Minibinder substitutions against a PemK/MazF family toxin

The target was a PemK/MazF family toxin from a type II toxin-antitoxin system of Ekhidna sp.

Target sequence: MKSIMALKRNKFDLWLANLGVKAGTEMGKVRPVVIVQSDILNALNSTIVCPISSSPWEMTHLQIQLEEGESGLLHDSVIFIDQLRALDNDKLIRKLGTLSMEKQSQLNQKLKQILDLT

Starting binder, 75 residues: MSFASQFRDLESEGADDAEIAEAVKTMLIGYDTPDADDLEAGIQEALDFLREKMPGKVETIREAEELLEAIRASQ

Co-folded model of the target and the binder:
């Protein structure tokens, strides 16, 4: 008997996700997200993600820019690292693509920075 | 512009399955997308048009059906 070896939802994958109704400062609507949790958590019913927007409200050093065509995106977009959150897995609609190795490295470094990890 | 209108233009231009599938993807990811209810209605409209006017686009219809199911499950 063999468990599923290839996980459907991998770290650094981009997914279209239903974030629901905007609540306070949290982003809502249907939008891309990037998975930021370790793949060892894929047995859980939730996934930790950062939302992505093509209409960034403010550009800061804590945001990662993605270009049109990158990772399945149709427009220049920004990862909002400070908006990380857990989503129920049924909120993940479909996979769009995966971050480039350069963007994966940038994302890891920014996550360490905002979480004050060394 | 409605999904039906967009697909009607592609049909008249002789678009293949890949071009139609890309049009579906474009509507889903272009900008910050609408609420899930609006997305569900749009995909249902596209699916209805495909089934009625382009039934030979079997793979595209299947992809739209799968997407619609995933959207409904996400609500």
């Amino acid at each position: 008997m063999k468990s599923i070896m290839a996980l459907k939802r991998n770290k650094f994958d981009l997914w279209l996700a239903n974030l629901g109704v905007k609540a306070g400062t949290e982003m809502g609507k249907v939008r891309p997200v990037v998975i930021v949790q370790s793949d060892i958590l894929n047995a859980l019913n939730s996934t930790i993600v950062c939302p992505i927007s093509s209409s960034p409200w403010e550009m800061t050093h804590l945001q990662i820019q993605l270009e049109e065509g990158e990772s399945g995106l149709l427009h220049d977009s920004v990862i909002f690292i400070d908006q990380l959150r857990a989503l129920d897995n049924d909120k993940l609609i479909r996979k769009l693509g995966t971050l480039s190795m350069e963007k994966q490295s940038q994302l890891n470094q920014k996550l360490k920075q905002i979480l004050d990890l060394t | 512009m409605s999904f039906a209108s967009q697909f009607r233009d592609l049909e008249s231009e002789g678009a293949d399955d890949a071009e139609i599938a890309e049009a579906v993807k474009t509507m889903l990811i272009g900008y910050d997308t609408p609420d899930a209810d609006d997305l569900e209605a749009g995909i249902q409209e596209a699916l209805d048009f495909l089934r009625e006017k382009m039934p030979g686009k079997v793979e595209t219809i299947r992809e739209a059906e799968e997407l619609l199911e995933a959207i409904r499950a996400s609500q």

The site combined strand residues of the target (N18, V30, I93, R94, L96) with its loop residues K29, L74 and H75 and helical K91. The starting binder met them with helix 2, the following loop, and helices 3 and 4. All structures and binding effects described here were computed, and none was measured. Each design was made from the best one so far, called the parent, and compared with it. Substitutions always refer to the binder.

Design 1. L67K+A73V changed helix 4, where L67 lay against target R94 and A73 grazed target D90. Predicted affinity fell sharply, and the binder could not be placed reliably. A lysine beside an arginine may have brought charge repulsion, though the valine could also have contributed.

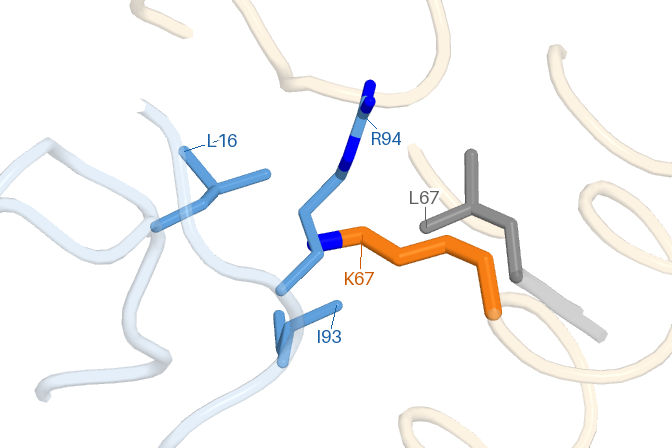
L67K overlaid on the parent's pose, with the old side chain in gray, the new one in orange and target L16, I93 and R94 in blue. In every panel, a dashed line is a polar contact in that particular model; the description keeps to bonds found in a majority of the models.

Design 2. T33I replaced a loop threonine that only brushed target K29, V30 and R31. Predicted affinity was about the same, so the starting binder remained the parent. I33 made a backbone hydrogen bond with target V30, while binder P34 lost its own and binder G30 lost its bond to target H75. The gains and losses may have cancelled.

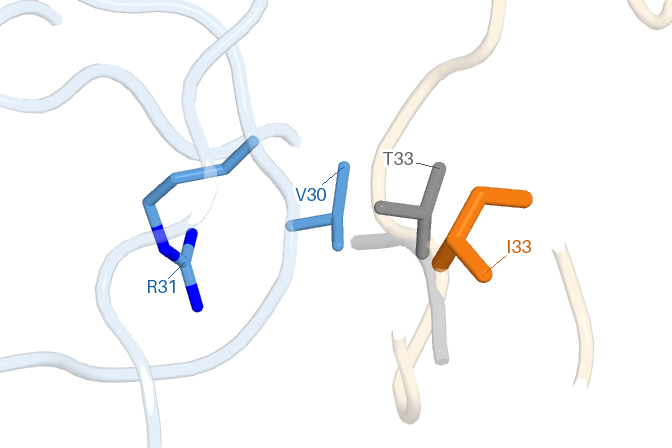
T33I beside target V30 and R31.

Design 3. K25R altered a helix 2 lysine that rested on target R94. The design was expected to bind about as well as the parent and was not kept. R25 found no lasting partner, and the bond from binder G30 to target H75 disappeared, suggesting that neither contact mattered much.

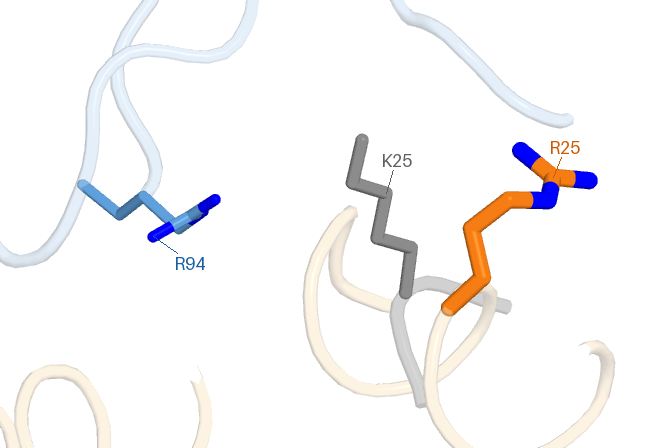
K25R near target R94.

Design 4. P34V replaced the loop proline whose backbone hydrogen-bonded to that of target V30. This was expected to be a stronger binder and became the parent. V34 kept the bond and added side-chain packing on V30. Binder D32 settled against target H75 and binder T33 bonded to target R31, although binder I29 and G30 lost contacts. Valine favors an extended backbone, which probably suited pairing with a target strand.

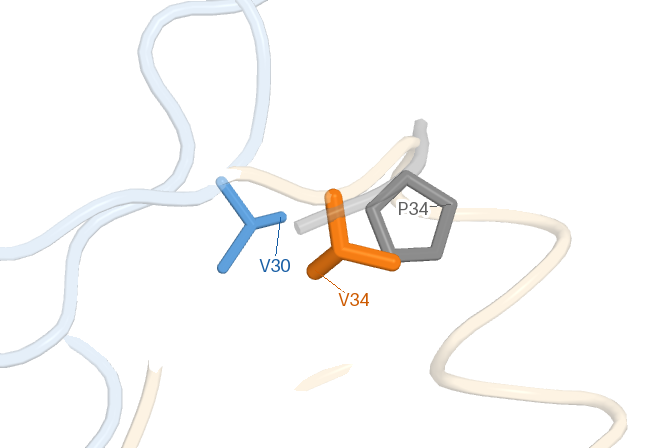
P34V beside target V30.

Design 5. D32Y exchanged a loop aspartate that hydrogen-bonded to target S54 and leaned on target H75. Predicted affinity fell, and the binding arrangement became uncertain. In this parent, the small polar side chain may have been holding the loop in a way that a bulky ring could not.

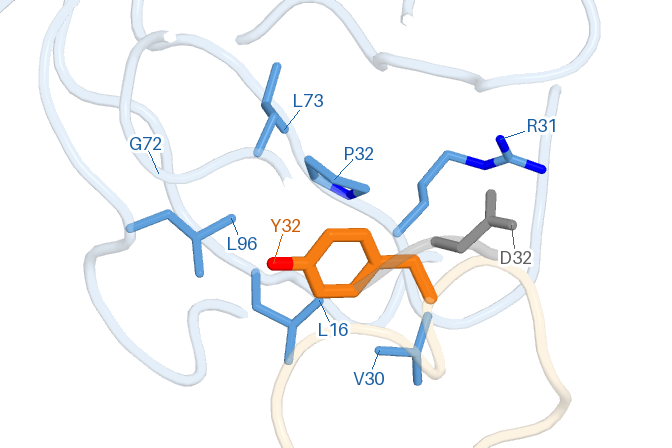
D32Y among target L16, V30, R31, P32 and L73.

Design 6. E66S shortened a helix 4 glutamate that had no persistent contact with the target. Predicted affinity hardly moved, and the parent stayed. The serine also sat clear of the target, which may explain the tolerance. Elsewhere, binder D35 formed a salt bridge with target K29, and binder S74 stopped packing on target K91.

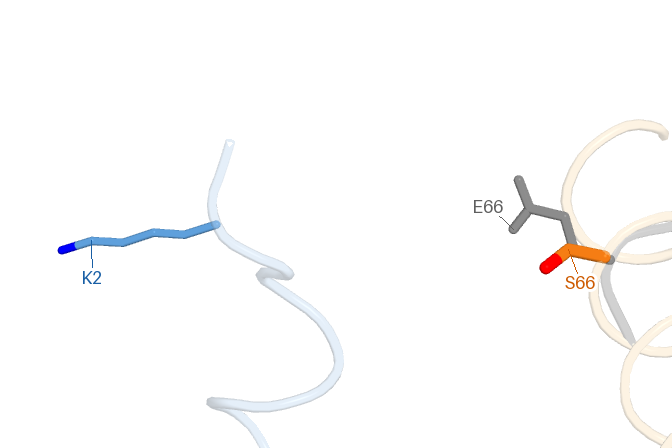
E66S with target K2.

Design 7. D32Y+A41K changed the aspartate at target S54 and H75 along with a helix 3 alanine outside the interface. The result was expected to be a weaker binder. Y32 lay against target L16, R31 and P32, and K41 gained no partner. Binder T33 lost its bond to target R31, and binder V34 its packing on target V30, so the ring may have found room at the expense of neighboring loop contacts.

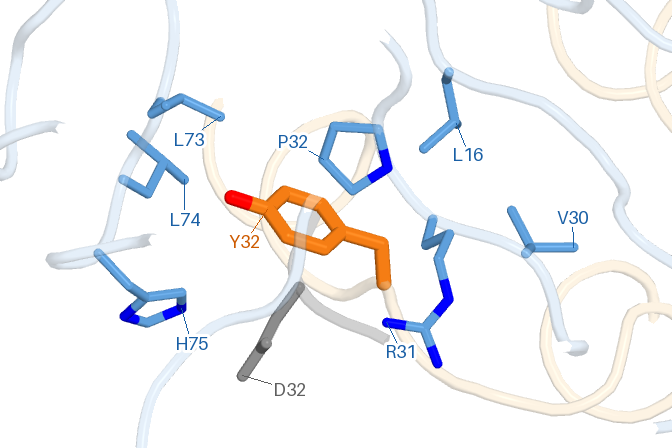
D32Y with target L16, R31, P32 and H75.

Design 8. L39I swapped the helix 3 leucine covering target V30 for its isomer. Predicted affinity dropped, and no dependable model of the complex emerged. Isoleucine is similarly hydrophobic but branches closer to the backbone, so shape probably mattered here.

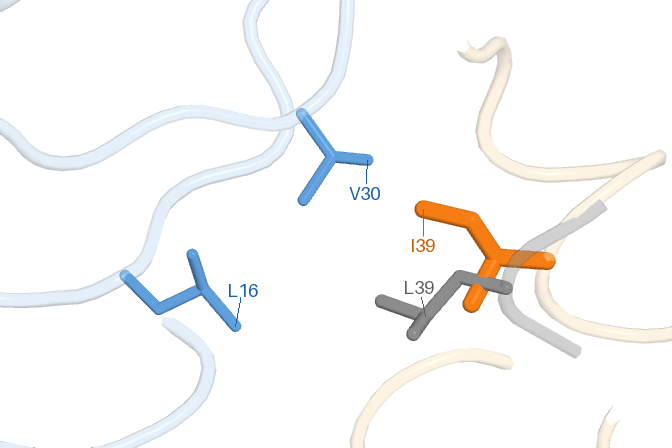
L39I near target L16 and V30.

Design 9. D35G+E66I replaced a loop aspartate in marginal contact with target K29 and a helix 4 glutamate clear of the target. The pair lowered predicted affinity. The binder shifted, with G35 just reaching target V30 and I66 making no lasting contact. Binder D32 left target H75 for target K29 and R31, while binder T33 lost its hold on both of those. Glycine may have loosened the loop, but its effect was not separated from that of I66.

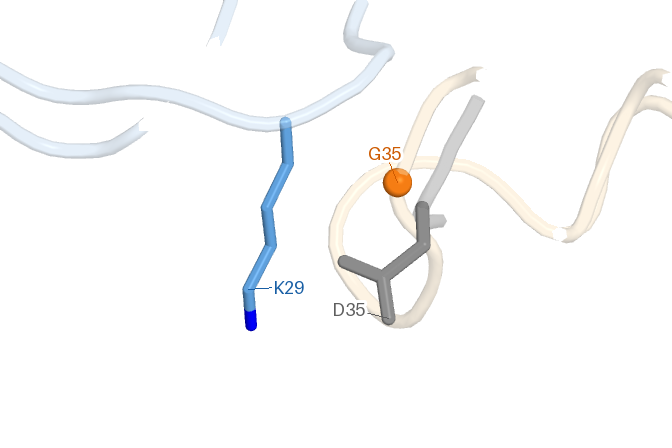
D35G near target K29.

Design 10. G30I added a branched side chain to the loop after helix 2, where glycine had skimmed target L74 and L96. A much weaker binder was predicted, with no trustworthy placement on the target. Despite the hydrophobic neighbors, the position probably lacked space or needed a backbone conformation that favors glycine.

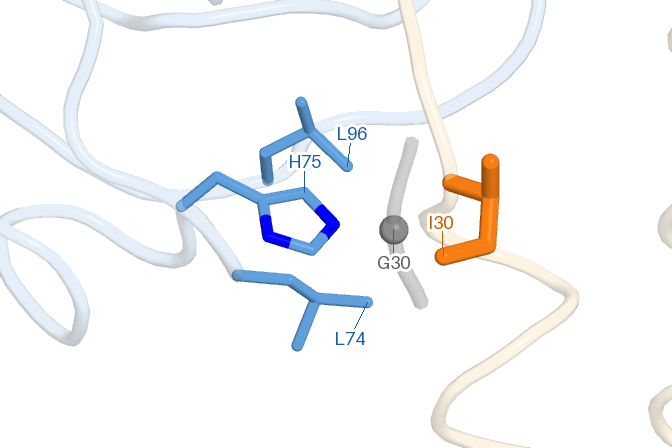
G30I overlaid on the parent's pose, near target L74, H75 and L96.

Design 11. A73Y+Q75E changed the binder's C-terminal end, where A73 lightly touched target D90 and Q75 lightly touched target N18 and K91. Predicted affinity declined. Y73 packed on D90 and E75 stayed peripheral, forming no salt bridge with K91. Binder I29 regained target L74, but binder D32 and V34 lost their packing on target H75 and V30. Those losses in the loop may have outweighed the gains.

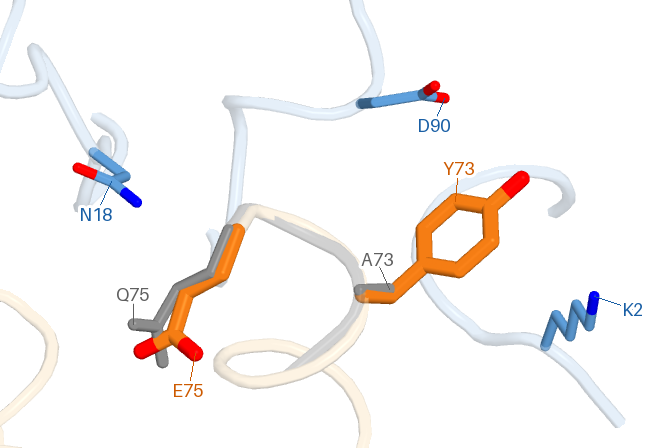
A73Y and Q75E with target K2, N18 and D90.

Design 12. D32Y+T33I+I71V altered D32 at target S54 and H75, T33 at target K29 and R31, and helix 4 residue I71 at target I93. This design was expected to be a far weaker binder, and its position on the target was unresolved. Removing the hydrogen-bonding side chains of D32 and T33 together may have unsettled the loop, though no single substitution could be blamed.

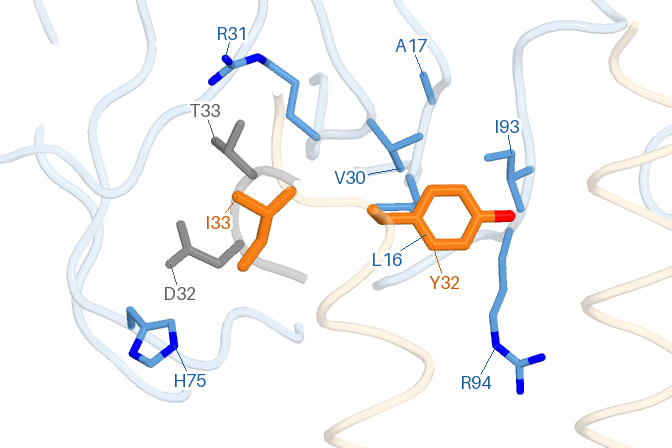
D32Y and T33I overlaid on the parent's pose, with target L16, V30, R31 and H75.

Design 13. A70I enlarged a helix 4 alanine that sat against target I93. Predicted affinity fell steeply, and the modelled complex was no longer reliable. Alanine probably allowed a close approach of helix to strand that isoleucine obstructed.

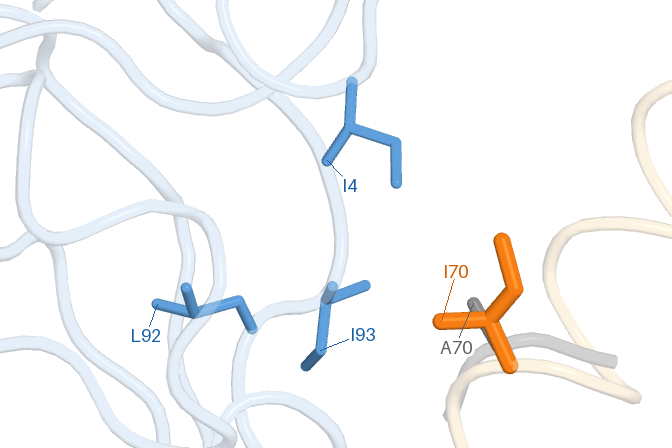
A70I near target I4, L92 and I93.

Design 14. T26D+R62H+A73M replaced helix 2 residue T26, which packed on target L74, and helix 4 residues R62, away from the target, and A73, at the edge of target D90. The combination was expected to be a weaker binder. D26 kept only a faint contact with L74, H62 had none of note, and M73 stayed marginal. Binder D32 turned toward target R31 and S53, and binder T33 lost its grip on target K29 and R31. A carboxylate next to a leucine was one plausible cost.

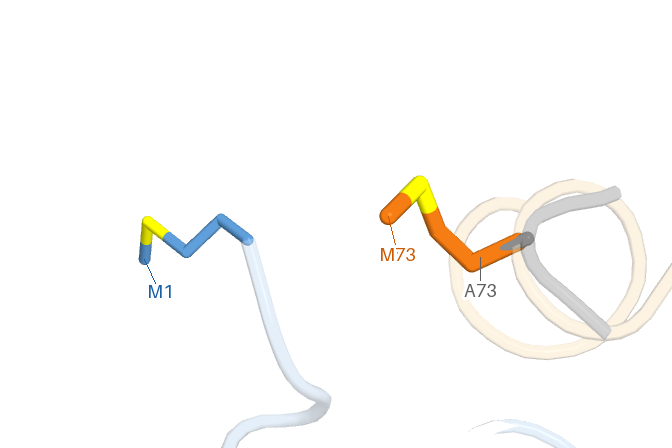
A73M with target M1.

Design 15. S74H replaced the serine at the end of helix 4, which hydrogen-bonded to target N18 and K91 and nestled against both and target I93. A large fall in affinity was predicted, and the binder had no well-defined placement. The imidazole ring was probably too big for a niche where a small hydroxyl had fitted.

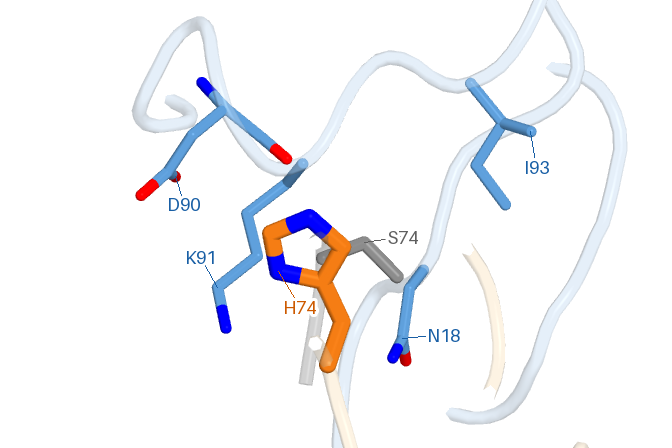
S74H among target N18, D90, K91 and I93.

Design 16. L67N made a helix 4 leucine polar; in this parent it only grazed target I93 and R94. Predicted affinity went down. N67 remained at the fringe of R94 and the binder moved, bringing its L28 and I29 onto the target while its D32 and T33 lost contacts. Together with design 1, this suggested that the leucine's hydrophobic bulk helped position the helices.

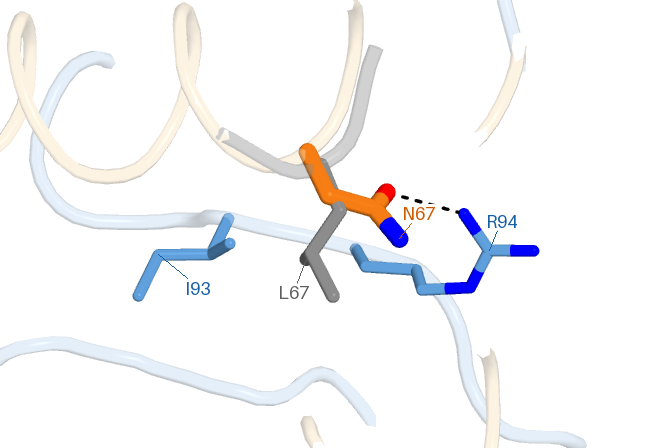
L67N near target I93 and R94.

Design 17. K25H+T33I changed K25, by now without a stable target contact, and T33, which packed on target K29 and R31 and hydrogen-bonded to R31. Predicted affinity rose, and this design became the parent. H25 stayed off the target, while I33 lay along target K29, R31 and S53. Binder Y31 gained packing on target P32 and L73, and the backbone of binder G30 bonded to target R94. Binder D32 gave up target S54 and H75, and binder V34 its packing on target V30. The loop seemed to trade polar contacts for hydrophobic ones. T33I alone had made no real difference in design 2, so the gain may have depended on V34 or H25.

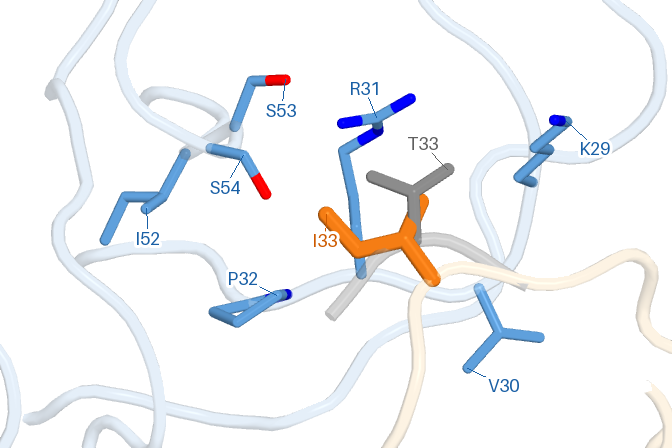
T33I with target K29, V30, R31 and S53.

Design 18. A4L+I71V enlarged a helix 1 alanine away from the interface and trimmed the isoleucine resting on target I93. The design was expected to be a stronger binder, and both substitutions were carried forward. V71 still packed on I93, and L4 did not engage the target. Binder I33 extended to target S54, and binder D35 packed on target K29. A closer fit of helix 4 or better packing within the binder could have been responsible.

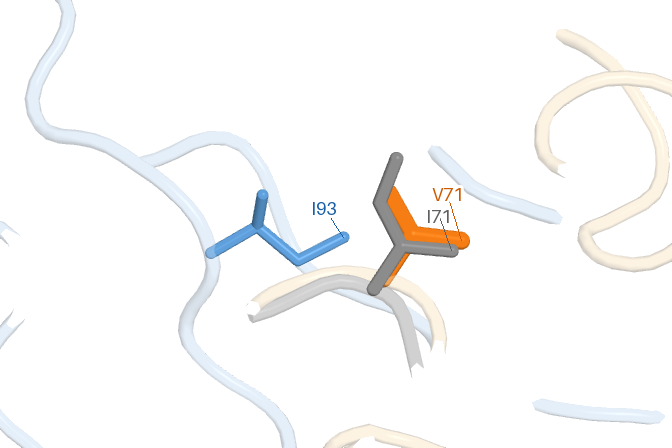
I71V beside target I93.

Design 19. Q6E+E11R+D32Y changed two helix 1 residues clear of the target, plus D32, which now only brushed target V30 and H75. Predicted affinity rose, and all three were kept. E6 and R11 formed no lasting target contacts, and Y32 only skimmed V30. Binder I33 lost target S53 and S54, and binder D35 lost target K29, so the contacts did not explain the gain. Tyrosine may have been tolerated here, unlike in designs 5, 7 and 12, because the parent no longer relied on the aspartate.

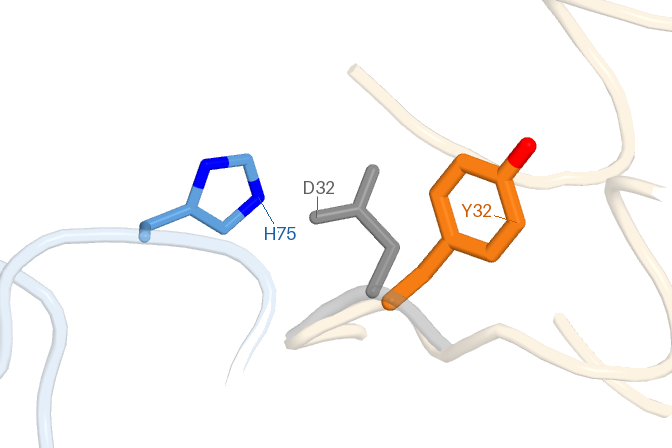
D32Y near target H75.

Design 19 was the best overall and was expected to be a far stronger binder than the start, with a confidently modelled interface. It carried A4L+Q6E+E11R+K25H+D32Y+T33I+P34V+I71V.

Final binder: MSFLSEFRDLRSEGADDAEIAEAVHTMLIGYYIVDADDLEAGIQEALDFLREKMPGKVETIREAEELLEAVRASQ

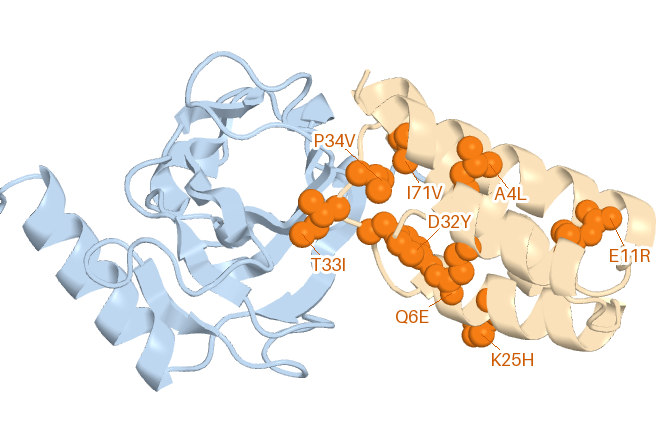
The whole final complex, with the target in pale blue, the binder in pale orange and side chains that differ from the start as orange spheres.

The predictions favored a binder that held this target mainly through the loop after helix 2 and the end of helix 4. In the loop, the backbones of binder L28, I29 and G30 hydrogen-bonded to target R94, and glycine was preferred to isoleucine at position 30. Binder Y31, never itself varied, set its ring against target L16, P32, L73, L74 and L96 and bonded to the L74 backbone. Branched hydrophobic residues suited binder positions 33 and 34, with I33 along target K29, R31 and P32, and V34 pairing its backbone with target V30. Binder L39 also covered V30 and fared better than isoleucine.

On helix 4, the predictions favored compact side chains: A70 and V71 against target I93, and S74 bonding to target N18 and K91. They argued against bulk at binder positions 30, 70 and 74 and a polar residue at 67. Larger residues at 73 appeared only in combinations that lowered predicted affinity, so the case against them was less certain. Position 32 depended on context, with tyrosine disfavored while the aspartate still engaged target S54 and H75.